# Designing a nanobody against UPF0237 protein CME06_16130

The target is UPF0237 protein CME06_16130, from the FCB group.

Target sequence: MSHRVIITALGRNAPGIASGVTGALADVGADILDMSQTLLGDFFTMIIVADLSTATIDFGMVQEHLADRGVELGVRIVAQHEDVFRYMHRI

Starting nanobody, numbered sequentially along the chain: QVKLEESGGGLVQAGGSLRLSCAASGRTSSIRSEGWFRQTPGKERELVAAIIFRGGVTHYADSVKGRFTISRDNAKSTVYLQMNSLKPEDTAVYYCAAYDSYYREKYWGPGTQVTVSS

Folding the sequences together gives this model.
């Protein structure tokens, strides 16, 4: 439970974004459990559930790496712990 | 399928230096990062430094920034941890670790002892 994170990516669509986002997770040793992507007009949207128990770096460093890769890819990539994500979206 | 072996540990006086090596062998082509962790008795392993092979990007724990440097020799599949200005607080067993996302397997070395005397 505490090792699961939700990664969201949003930005203008361009070739190679999906592979770039998943590659960034592979770079840090994150285990992708599920993912979904959608194109909404000219925008790329993607949600990934990943397990960080396998990661070679800690969560804060994962967030930093993903943010840096997001700049390179032209999308905003944000990681949140699953528990925090569920709490923030409860009604 | 991947074997990690640490070397370079030992006894050193405070203020001294050591260089640790983590040699990887076997099916290493899918490994994209390696980390150094350390553990003292009764505590969990803590991350010390990590290198992401793509771009050579490095990360450090706050307690070692400016004193430790992680690097990689791609040709030898070996990652190094240069430890300078060592303190007694750095005394621990140091482990290297890697994750292969293609085979979904995490690898640890057996560890190397670093002891810093005052």
């Amino acid at each position: 439970m505490s090792h699961r994170v939700i990664i969201t990516a949003l930005g203008r669509n361009a070739p190679g974004i999906a592979s770039g986002v998943t590659g960034a997770l592979a770079d840090v040793g994150a285990d992708i459990l599920d993912m979904s992507q959608t194109l909404l007009g000219d925008f790329f949207t993607m949600i990934i559930v990943a397990d960080l128990s396998t990661a070679t770096i800690d969560f804060g460093m994962v967030q930093e790496h993903l943010a840096d890769r997001g700049v390179e890819l032209g999308v905003r990539i944000v990681a949140q712990h699953e528990d925090v994500f569920r709490y923030m979206h409860r009604i | 399928q991947v074997k990690l072996e640490e070397s370079g540990g030992g006894l050193v006086q405070a203020g001294g230096s050591l260089r640790l090596s983590c040699a990887a062998s076997g099916r290493t082509s899918s490994i994209r990062s390696e980390g150094w962790f350390r553990q003292t008795p009764g505590k969990e392993r803590e991350l010390v430094a990590a290198i992401i092979f793509r771009g050579g990007v490095t990360h450090y724990a706050d307690s070692v920034k400016g004193r430790f440097t992680i690097s990689r020799d791609n040709a030898k599949s070996t990652v190094y941890l240069q430890m300078n200005s060592l303190k007694p607080e750095d005394t621990a067993v140091y482990y290297c670790a890697a994750y292969d996302s293609y085979y979904r397997e995490k690898y640890w070395g057996p560890g190397t002892q670093v002891t810093v005397s005052s």

Every structure and every verdict on binding here comes from computation, not experiment.

## The CDR2 side of the interface

Round 1. What does His59→Tyr + Ser101→Gly + Glu105→Gln do to the starting binder?

Result: Predicted binding is much stronger, and this becomes the best design so far. Binder His59 lies against target Ile57 and Met61, whereas the longer tyrosine covers Met61, Glu64 and His65 on a target helix and hydrogen-bonds to His65. Binder Arg54 gains a salt bridge to target Asp27. In CDR3, Gly101 gives up serine's contact with target Ala26, and Gln105 grazes target Thr54. Better coverage of the helix is a plausible cause, but no mutation is tested alone.

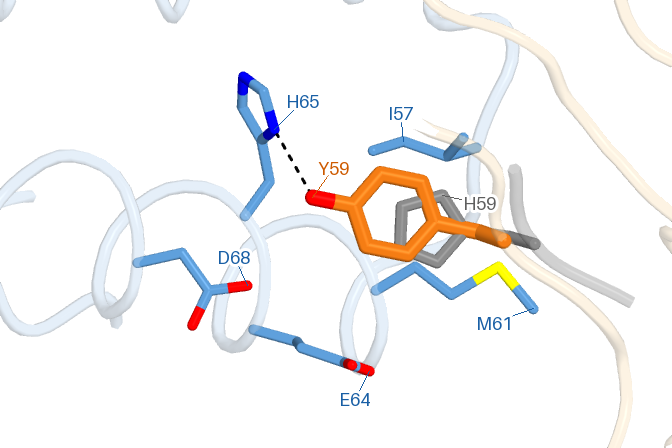
His59→Tyr, with the old side chain in gray, the new one in orange, and target Ile57, Met61, Glu64 and His65 in blue. Here and below, any dashes link polar atoms that lie close in one sampled model; the text counts only contacts that most of the models share.

Round 2. How does the binder respond to Thr58→Pro in CDR2?

Result: The variant underperforms in silico and is dropped. Neither residue keeps contact with the target, but binder Arg32 loses its packing against target Ala26. Proline restricts the backbone and may disturb the interface indirectly.

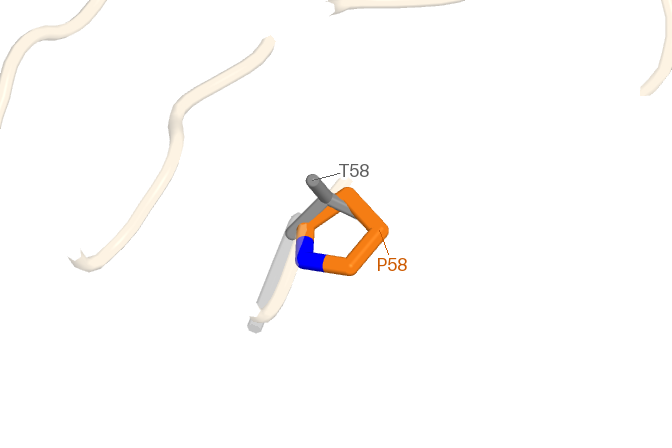
Thr58→Pro, with no target residue close enough to draw.

Round 3. What follows from Ile52→Tyr + Arg54→Met?

Result: Predicted affinity falls sharply, and the complex cannot be modelled reliably. In the best design so far, binder Ile52 rests against target Asp27, Val28 and His65, while binder Arg54 pairs with the charge of that aspartate. Methionine cannot form the salt bridge, and tyrosine may crowd the site; either could be responsible.

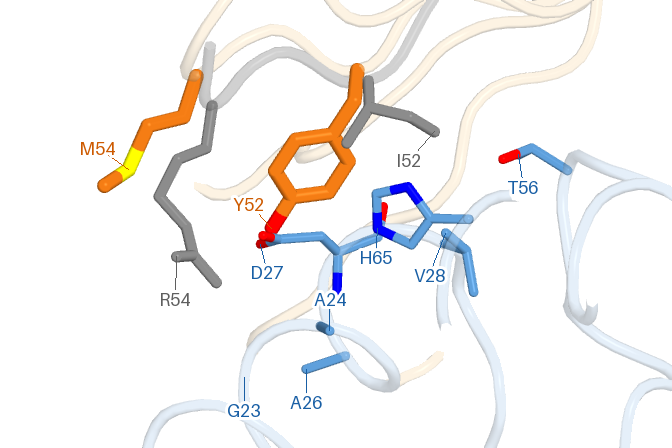
Ile52→Tyr + Arg54→Met, laid onto the earlier design's pose near target Asp27, Val28 and His65.

## CDR3 and its CDR1 neighbours

Round 4. How does Tyr99→Ser + Lys106→Gly fare in CDR3?

Result: The pair is predicted to be strongly deleterious, leaving no dependable binding geometry. Binder Tyr99 normally lies against target Gly29 and Thr54. Binder Lys106 also meets that threonine and hydrogen-bonds to the backbone of target Ser53 and Ala55. Shortening both side chains probably releases this target loop.

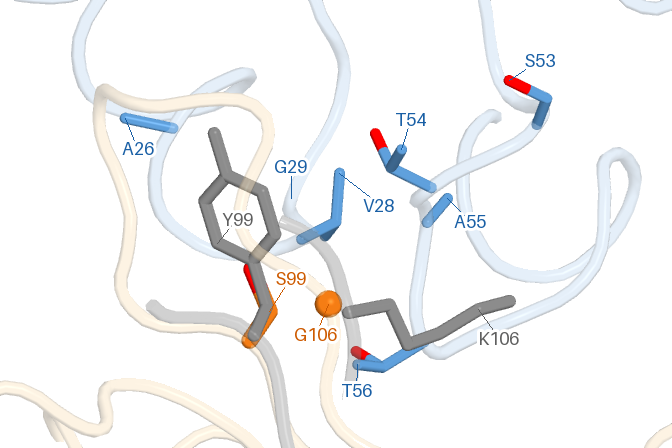
Tyr99→Ser + Lys106→Gly beside target Gly29, Ser53, Thr54 and Ala55.

Round 5. What is the effect of Arg32→Tyr + Ser33→His + Tyr99→His?

Result: Predicted binding is far weaker, and the binder's placement becomes uncertain. In CDR1, Arg32 ordinarily forms a salt bridge with target Asp27, while Ser33 hydrogen-bonds to that residue's backbone and to target Thr56. Lost charge, added bulk and a smaller ring at binder position 99 could all contribute.

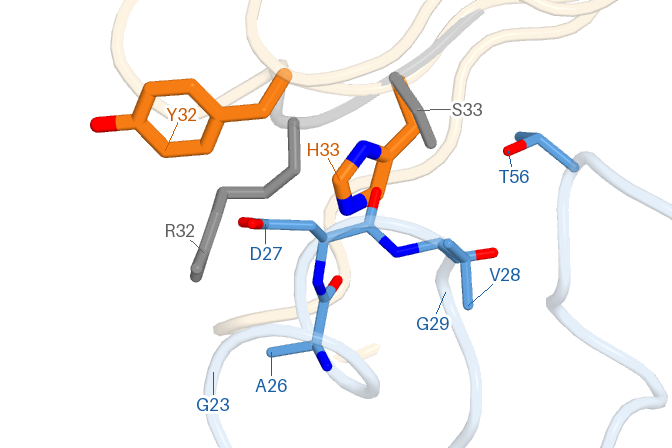
Arg32→Tyr + Ser33→His, laid onto the earlier design's pose near target Ala26, Asp27 and Thr56.

Round 6. What does Tyr99→Met do alone?

Result: It is predicted to impair binding severely, and no reliable complex emerges. Methionine is hydrophobic but flexible, so the surface at target Gly29 and Thr54 may need tyrosine's broad, rigid ring. The round 1 variant remains the best design so far.

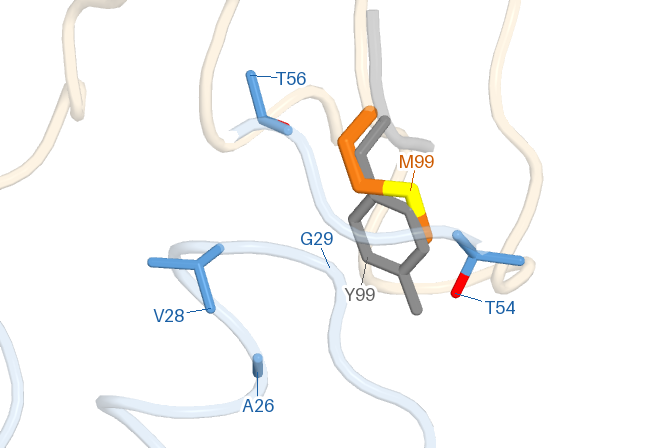
Tyr99→Met near target Gly29, Thr54 and Thr56.

Round 7. What about Tyr103→Thr, further along CDR3?

Result: Predicted affinity rises, and the mutation is carried forward. Neither side chain has a lasting contact with the target, so local contacts do not explain the gain. Elsewhere, binder Tyr59 now reaches target Ile57, which may reflect a small shift in seating.

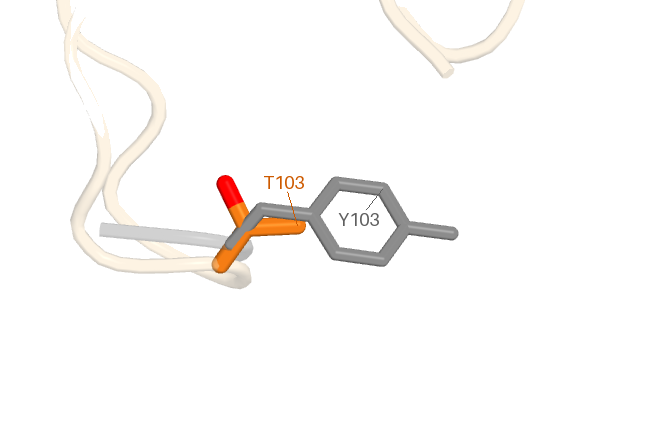
Tyr103→Thr, with no target residue within drawing range.

Round 8. How does Arg32→Gly + Tyr99→His compare with the best design so far?

Result: It underperforms by a wide margin in silico and has no trustworthy pose. Glycine removes the side chain that lies against target Ala26 and Asp27, and histidine offers target Gly29 and Thr54 a smaller, more polar ring. The two effects cannot be separated.

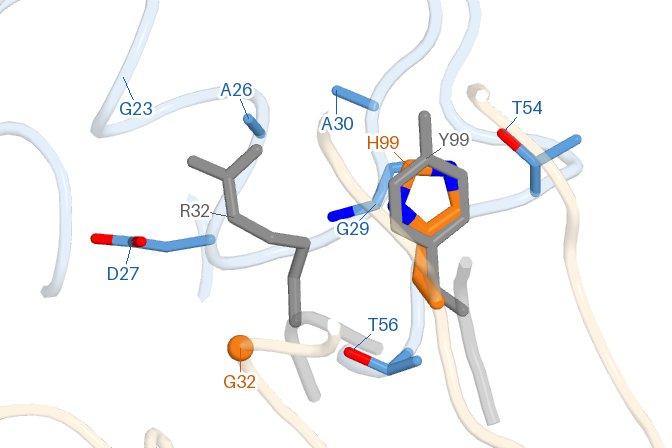
Arg32→Gly + Tyr99→His with target Ala26, Asp27, Gly29 and Thr54.

Round 9. What happens with Ser33→Ala + Tyr99→Leu?

Result: Predicted affinity falls steeply, with no clear docking arrangement. Alanine is small but lacks serine's hydroxyl, probably sacrificing hydrogen bonds at target Asp27 and Thr56. Leucine swaps a flat ring for a branched chain, which might account for the loss by itself.

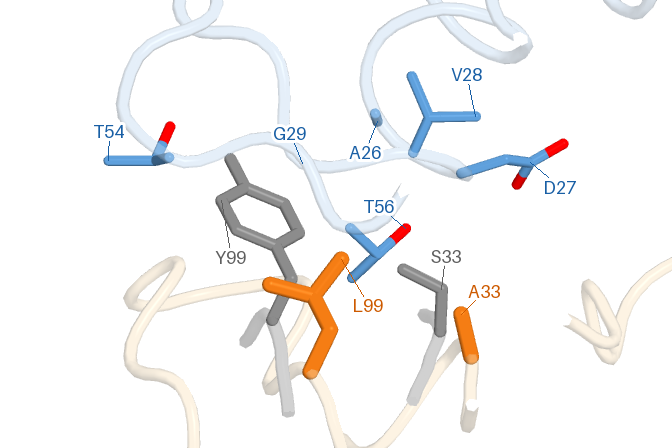
Ser33→Ala + Tyr99→Leu beside target Asp27, Gly29, Thr54 and Thr56.

## The target's helices and the adjoining loops

Round 10. What does Glu34→Val + Tyr59→Phe bring?

Result: The pair is predicted to improve binding and joins the best design so far. Binder Phe59 keeps the packing against target Ile57, Met61, Glu64 and His65 without tyrosine's hydrogen bond, suggesting that the ring matters more than the hydroxyl. Binder position 34 only brushes target Thr56 before and after, though removing a charge there could help. Neither mutation can take sole credit.

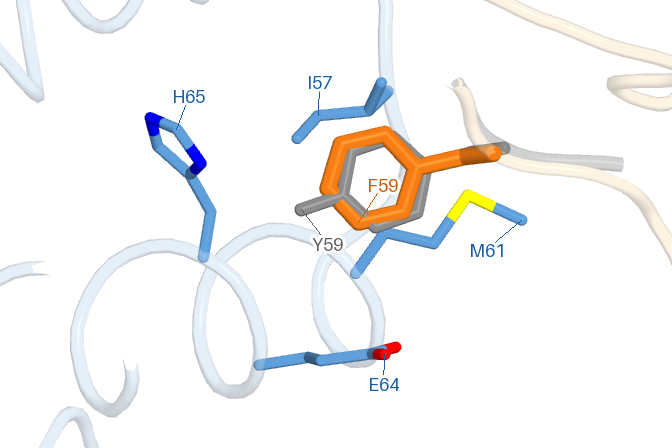
Tyr59→Phe with target Ile57, Met61, Glu64 and His65.

Round 11. How does Arg32→His + Lys106→Ser fare?

Result: Predicted binding is much weaker, and the pose is unresolved. Two long, positive side chains become shorter and largely neutral. This likely costs both a salt bridge to target Asp27 and the reach to the backbone of target Ser53 and Ala55.

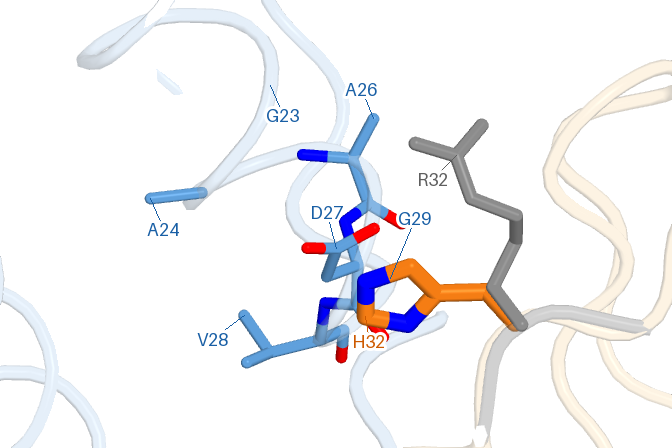
Arg32→His, laid onto the earlier design's pose near target Ala26 and Asp27.

Round 12. What comes of Ser33→Thr + Ala98→Met + Tyr99→Asn?

Result: The combination is predicted to be highly deleterious and yields no convincing complex. Binder Ser33 bonds to target Thr56 and binder Ala98 just skims it, so larger residues may crowd that spot. Asparagine also removes the ring at binder position 99.

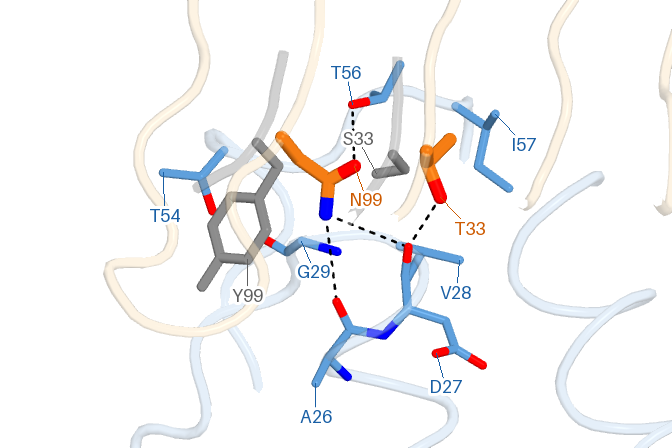
Ser33→Thr + Tyr99→Asn near target Asp27, Gly29, Thr54 and Thr56.

Round 13. What about Ser33→Pro + Lys106→Leu?

Result: The variant greatly underperforms in silico and cannot be placed with confidence. Neither new side chain can donate a hydrogen bond, which presumably breaks the links to the target backbone at Asp27, Ser53 and Ala55. Proline may also reshape CDR1.

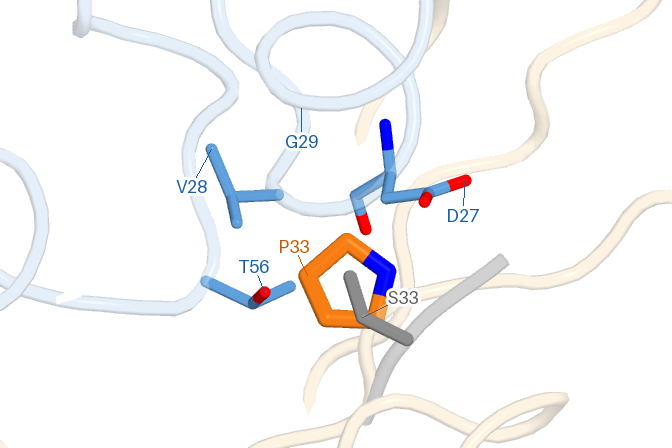
Ser33→Pro, laid onto the earlier design's pose near target Asp27 and Thr56.

Round 14. What does Tyr99→Thr do alone?

Result: Predicted affinity falls a long way. Threonine still touches target Gly29 and Thr54, and adds hydrogen bonds to target Thr56 and the Thr54 backbone. However, binder Lys106 loses its bond to target Ser53. The new polar contacts apparently cannot replace the fit of tyrosine.

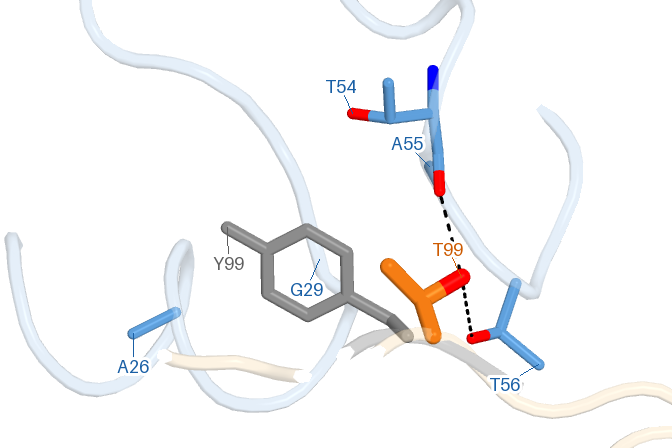
Tyr99→Thr beside target Gly29, Thr54 and Thr56.

Round 15. How does the binder respond to Arg32→Ser + Ile52→Tyr + Tyr99→Phe?

Result: These mutations are predicted to impair binding greatly, leaving its geometry in doubt. Serine cannot form arginine's salt bridge to target Asp27, and tyrosine may be too bulky for isoleucine's place against target Asp27 and Val28. Whether phenylalanine alone would serve at binder position 99 remains unknown.

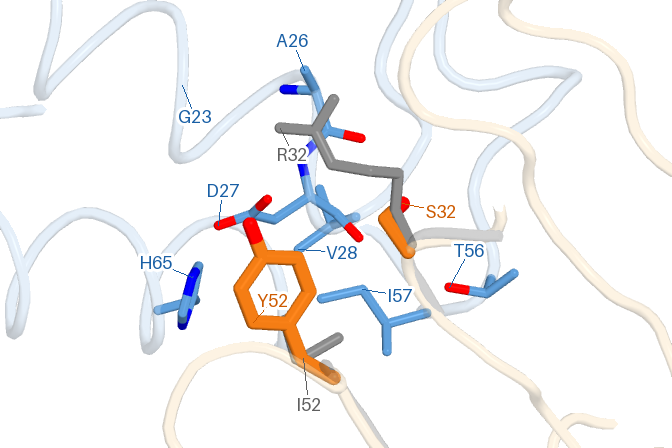
Arg32→Ser + Ile52→Tyr, laid onto the earlier design's pose near target Asp27, Val28 and His65.

## Binder positions 57 to 59 and the other loops

Round 16. What does Thr58→Pro do now that its neighbour is Phe59?

Result: Predicted binding is weaker, as in round 2. The position still makes no stable target contact, although binder framework residue Leu47 gains one with target Asp58. The contacts do not explain the loss; backbone strain remains a possibility.

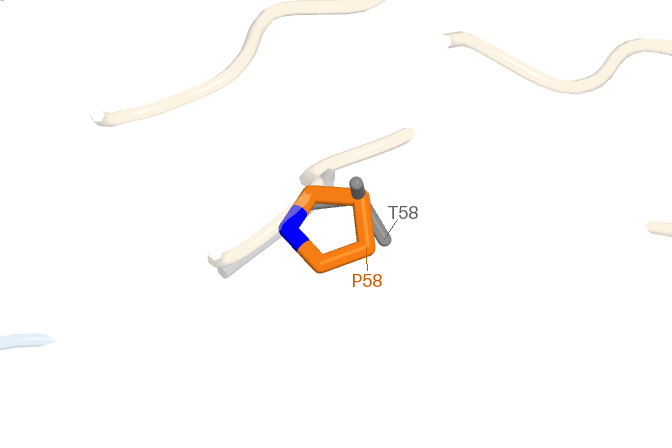
Thr58→Pro, with no target residue near enough to show.

Round 17. And how does Tyr99→Met behave in this background?

Result: It is again predicted to be strongly deleterious, with no settled pose. The mutations kept since round 6 do not seem to relieve the need for tyrosine against target Gly29 and Thr54.

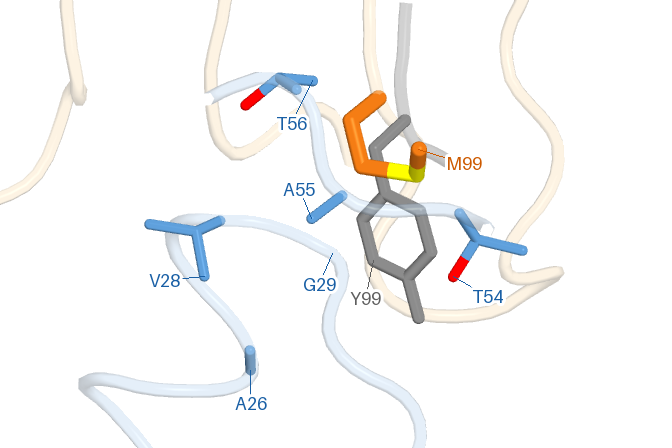
Tyr99→Met with target Gly29, Thr54, Ala55 and Thr56.

Round 18. What is the effect of Arg32→Ala + Val57→Ile + Phe59→His?

Result: The variant underperforms the best design so far in silico. Binder Ala32 touches target Asp27 without a salt bridge, and binder Arg104 loses its bridge to target Asp31. Binder His59 hydrogen-bonds to target Glu64 and His65 but no longer reaches target Ile57. The binder's own position 57 only grazes target His65 with either residue. Lost charge pairing and nonpolar contact may outweigh the new bonds.

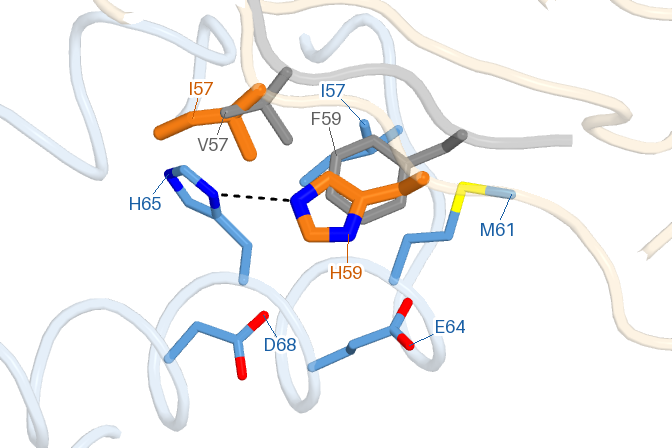
Val57→Ile + Phe59→His near target Ile57, Met61, Glu64 and His65.

Round 19. What happens with only Arg32→Ala + Phe59→His?

Result: Predicted binding is far weaker than for the best design so far. Binder Ala32 again lacks the salt bridge, and binder His59 leaves target Ile57, this time hydrogen-bonding only to target His65. Comparison with round 18 suggests that Val57→Ile softens the loss in this background, although its marginal contact does not explain how.

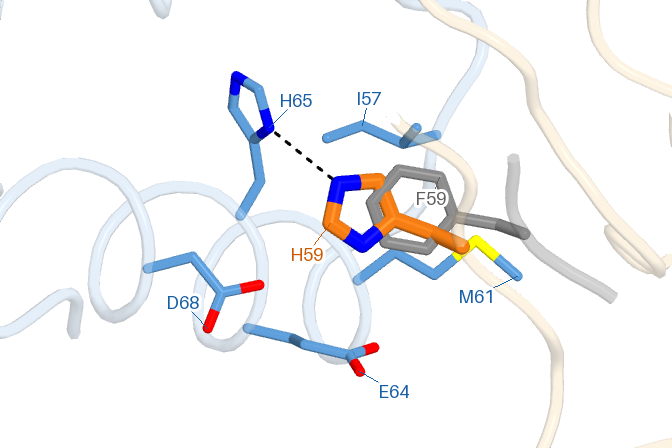
Phe59→His beside target Ile57, Met61, Glu64 and His65.

## The whole interface

The best design overall comes from round 10 and carries Glu34→Val + His59→Phe + Ser101→Gly + Tyr103→Thr + Glu105→Gln. Its interface is confidently modelled, and its predicted binding is much stronger than that of the starting nanobody.

Final sequence: QVKLEESGGGLVQAGGSLRLSCAASGRTSSIRSVGWFRQTPGKERELVAAIIFRGGVTFYADSVKGRFTISRDNAKSTVYLQMNSLKPEDTAVYYCAAYDGYTRQKYWGPGTQVTVSS

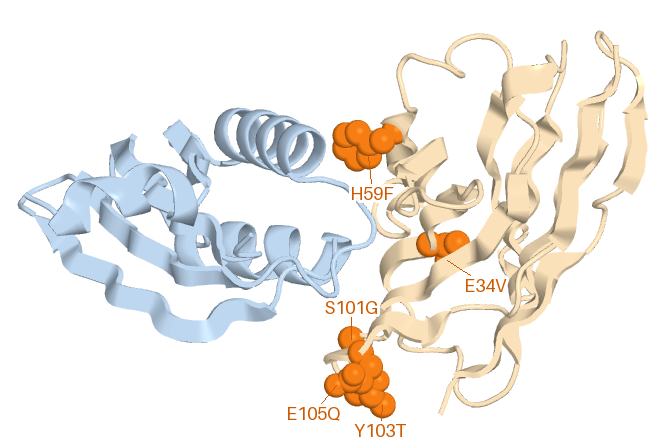
The final complex, with the target in pale blue, the binder in pale orange and the side chains that differ from the start as orange spheres.

The predictions favor a large aromatic ring at binder position 59, spanning target Ile57, Met61, Glu64 and His65, with binder Leu47 sharing the nonpolar part of that patch. The ring needs no hydroxyl. They also favor tyrosine at binder position 99, against target Gly29 and Thr54. This is the best-supported preference, since methionine and threonine each cause a large predicted loss alone.

Around these rings, the favored design pairs binder Arg32 and Arg54 with target Asp27, and binder Arg104 with target Asp31. The binder's small Ser33 and long Lys106 hydrogen-bond to the target backbone, and its Ile52 fits against target Asp27 and Val28. These roles rest on modelled contacts and combined mutations, so each is less certain individually.

The predictions argue against replacing binder Tyr99 or putting proline at position 58. More tentatively, they disfavor removing the binder's positive charges or adding bulk at its positions 33 and 52, and they favor keeping aromatic packing over trading it for extra hydrogen bonds.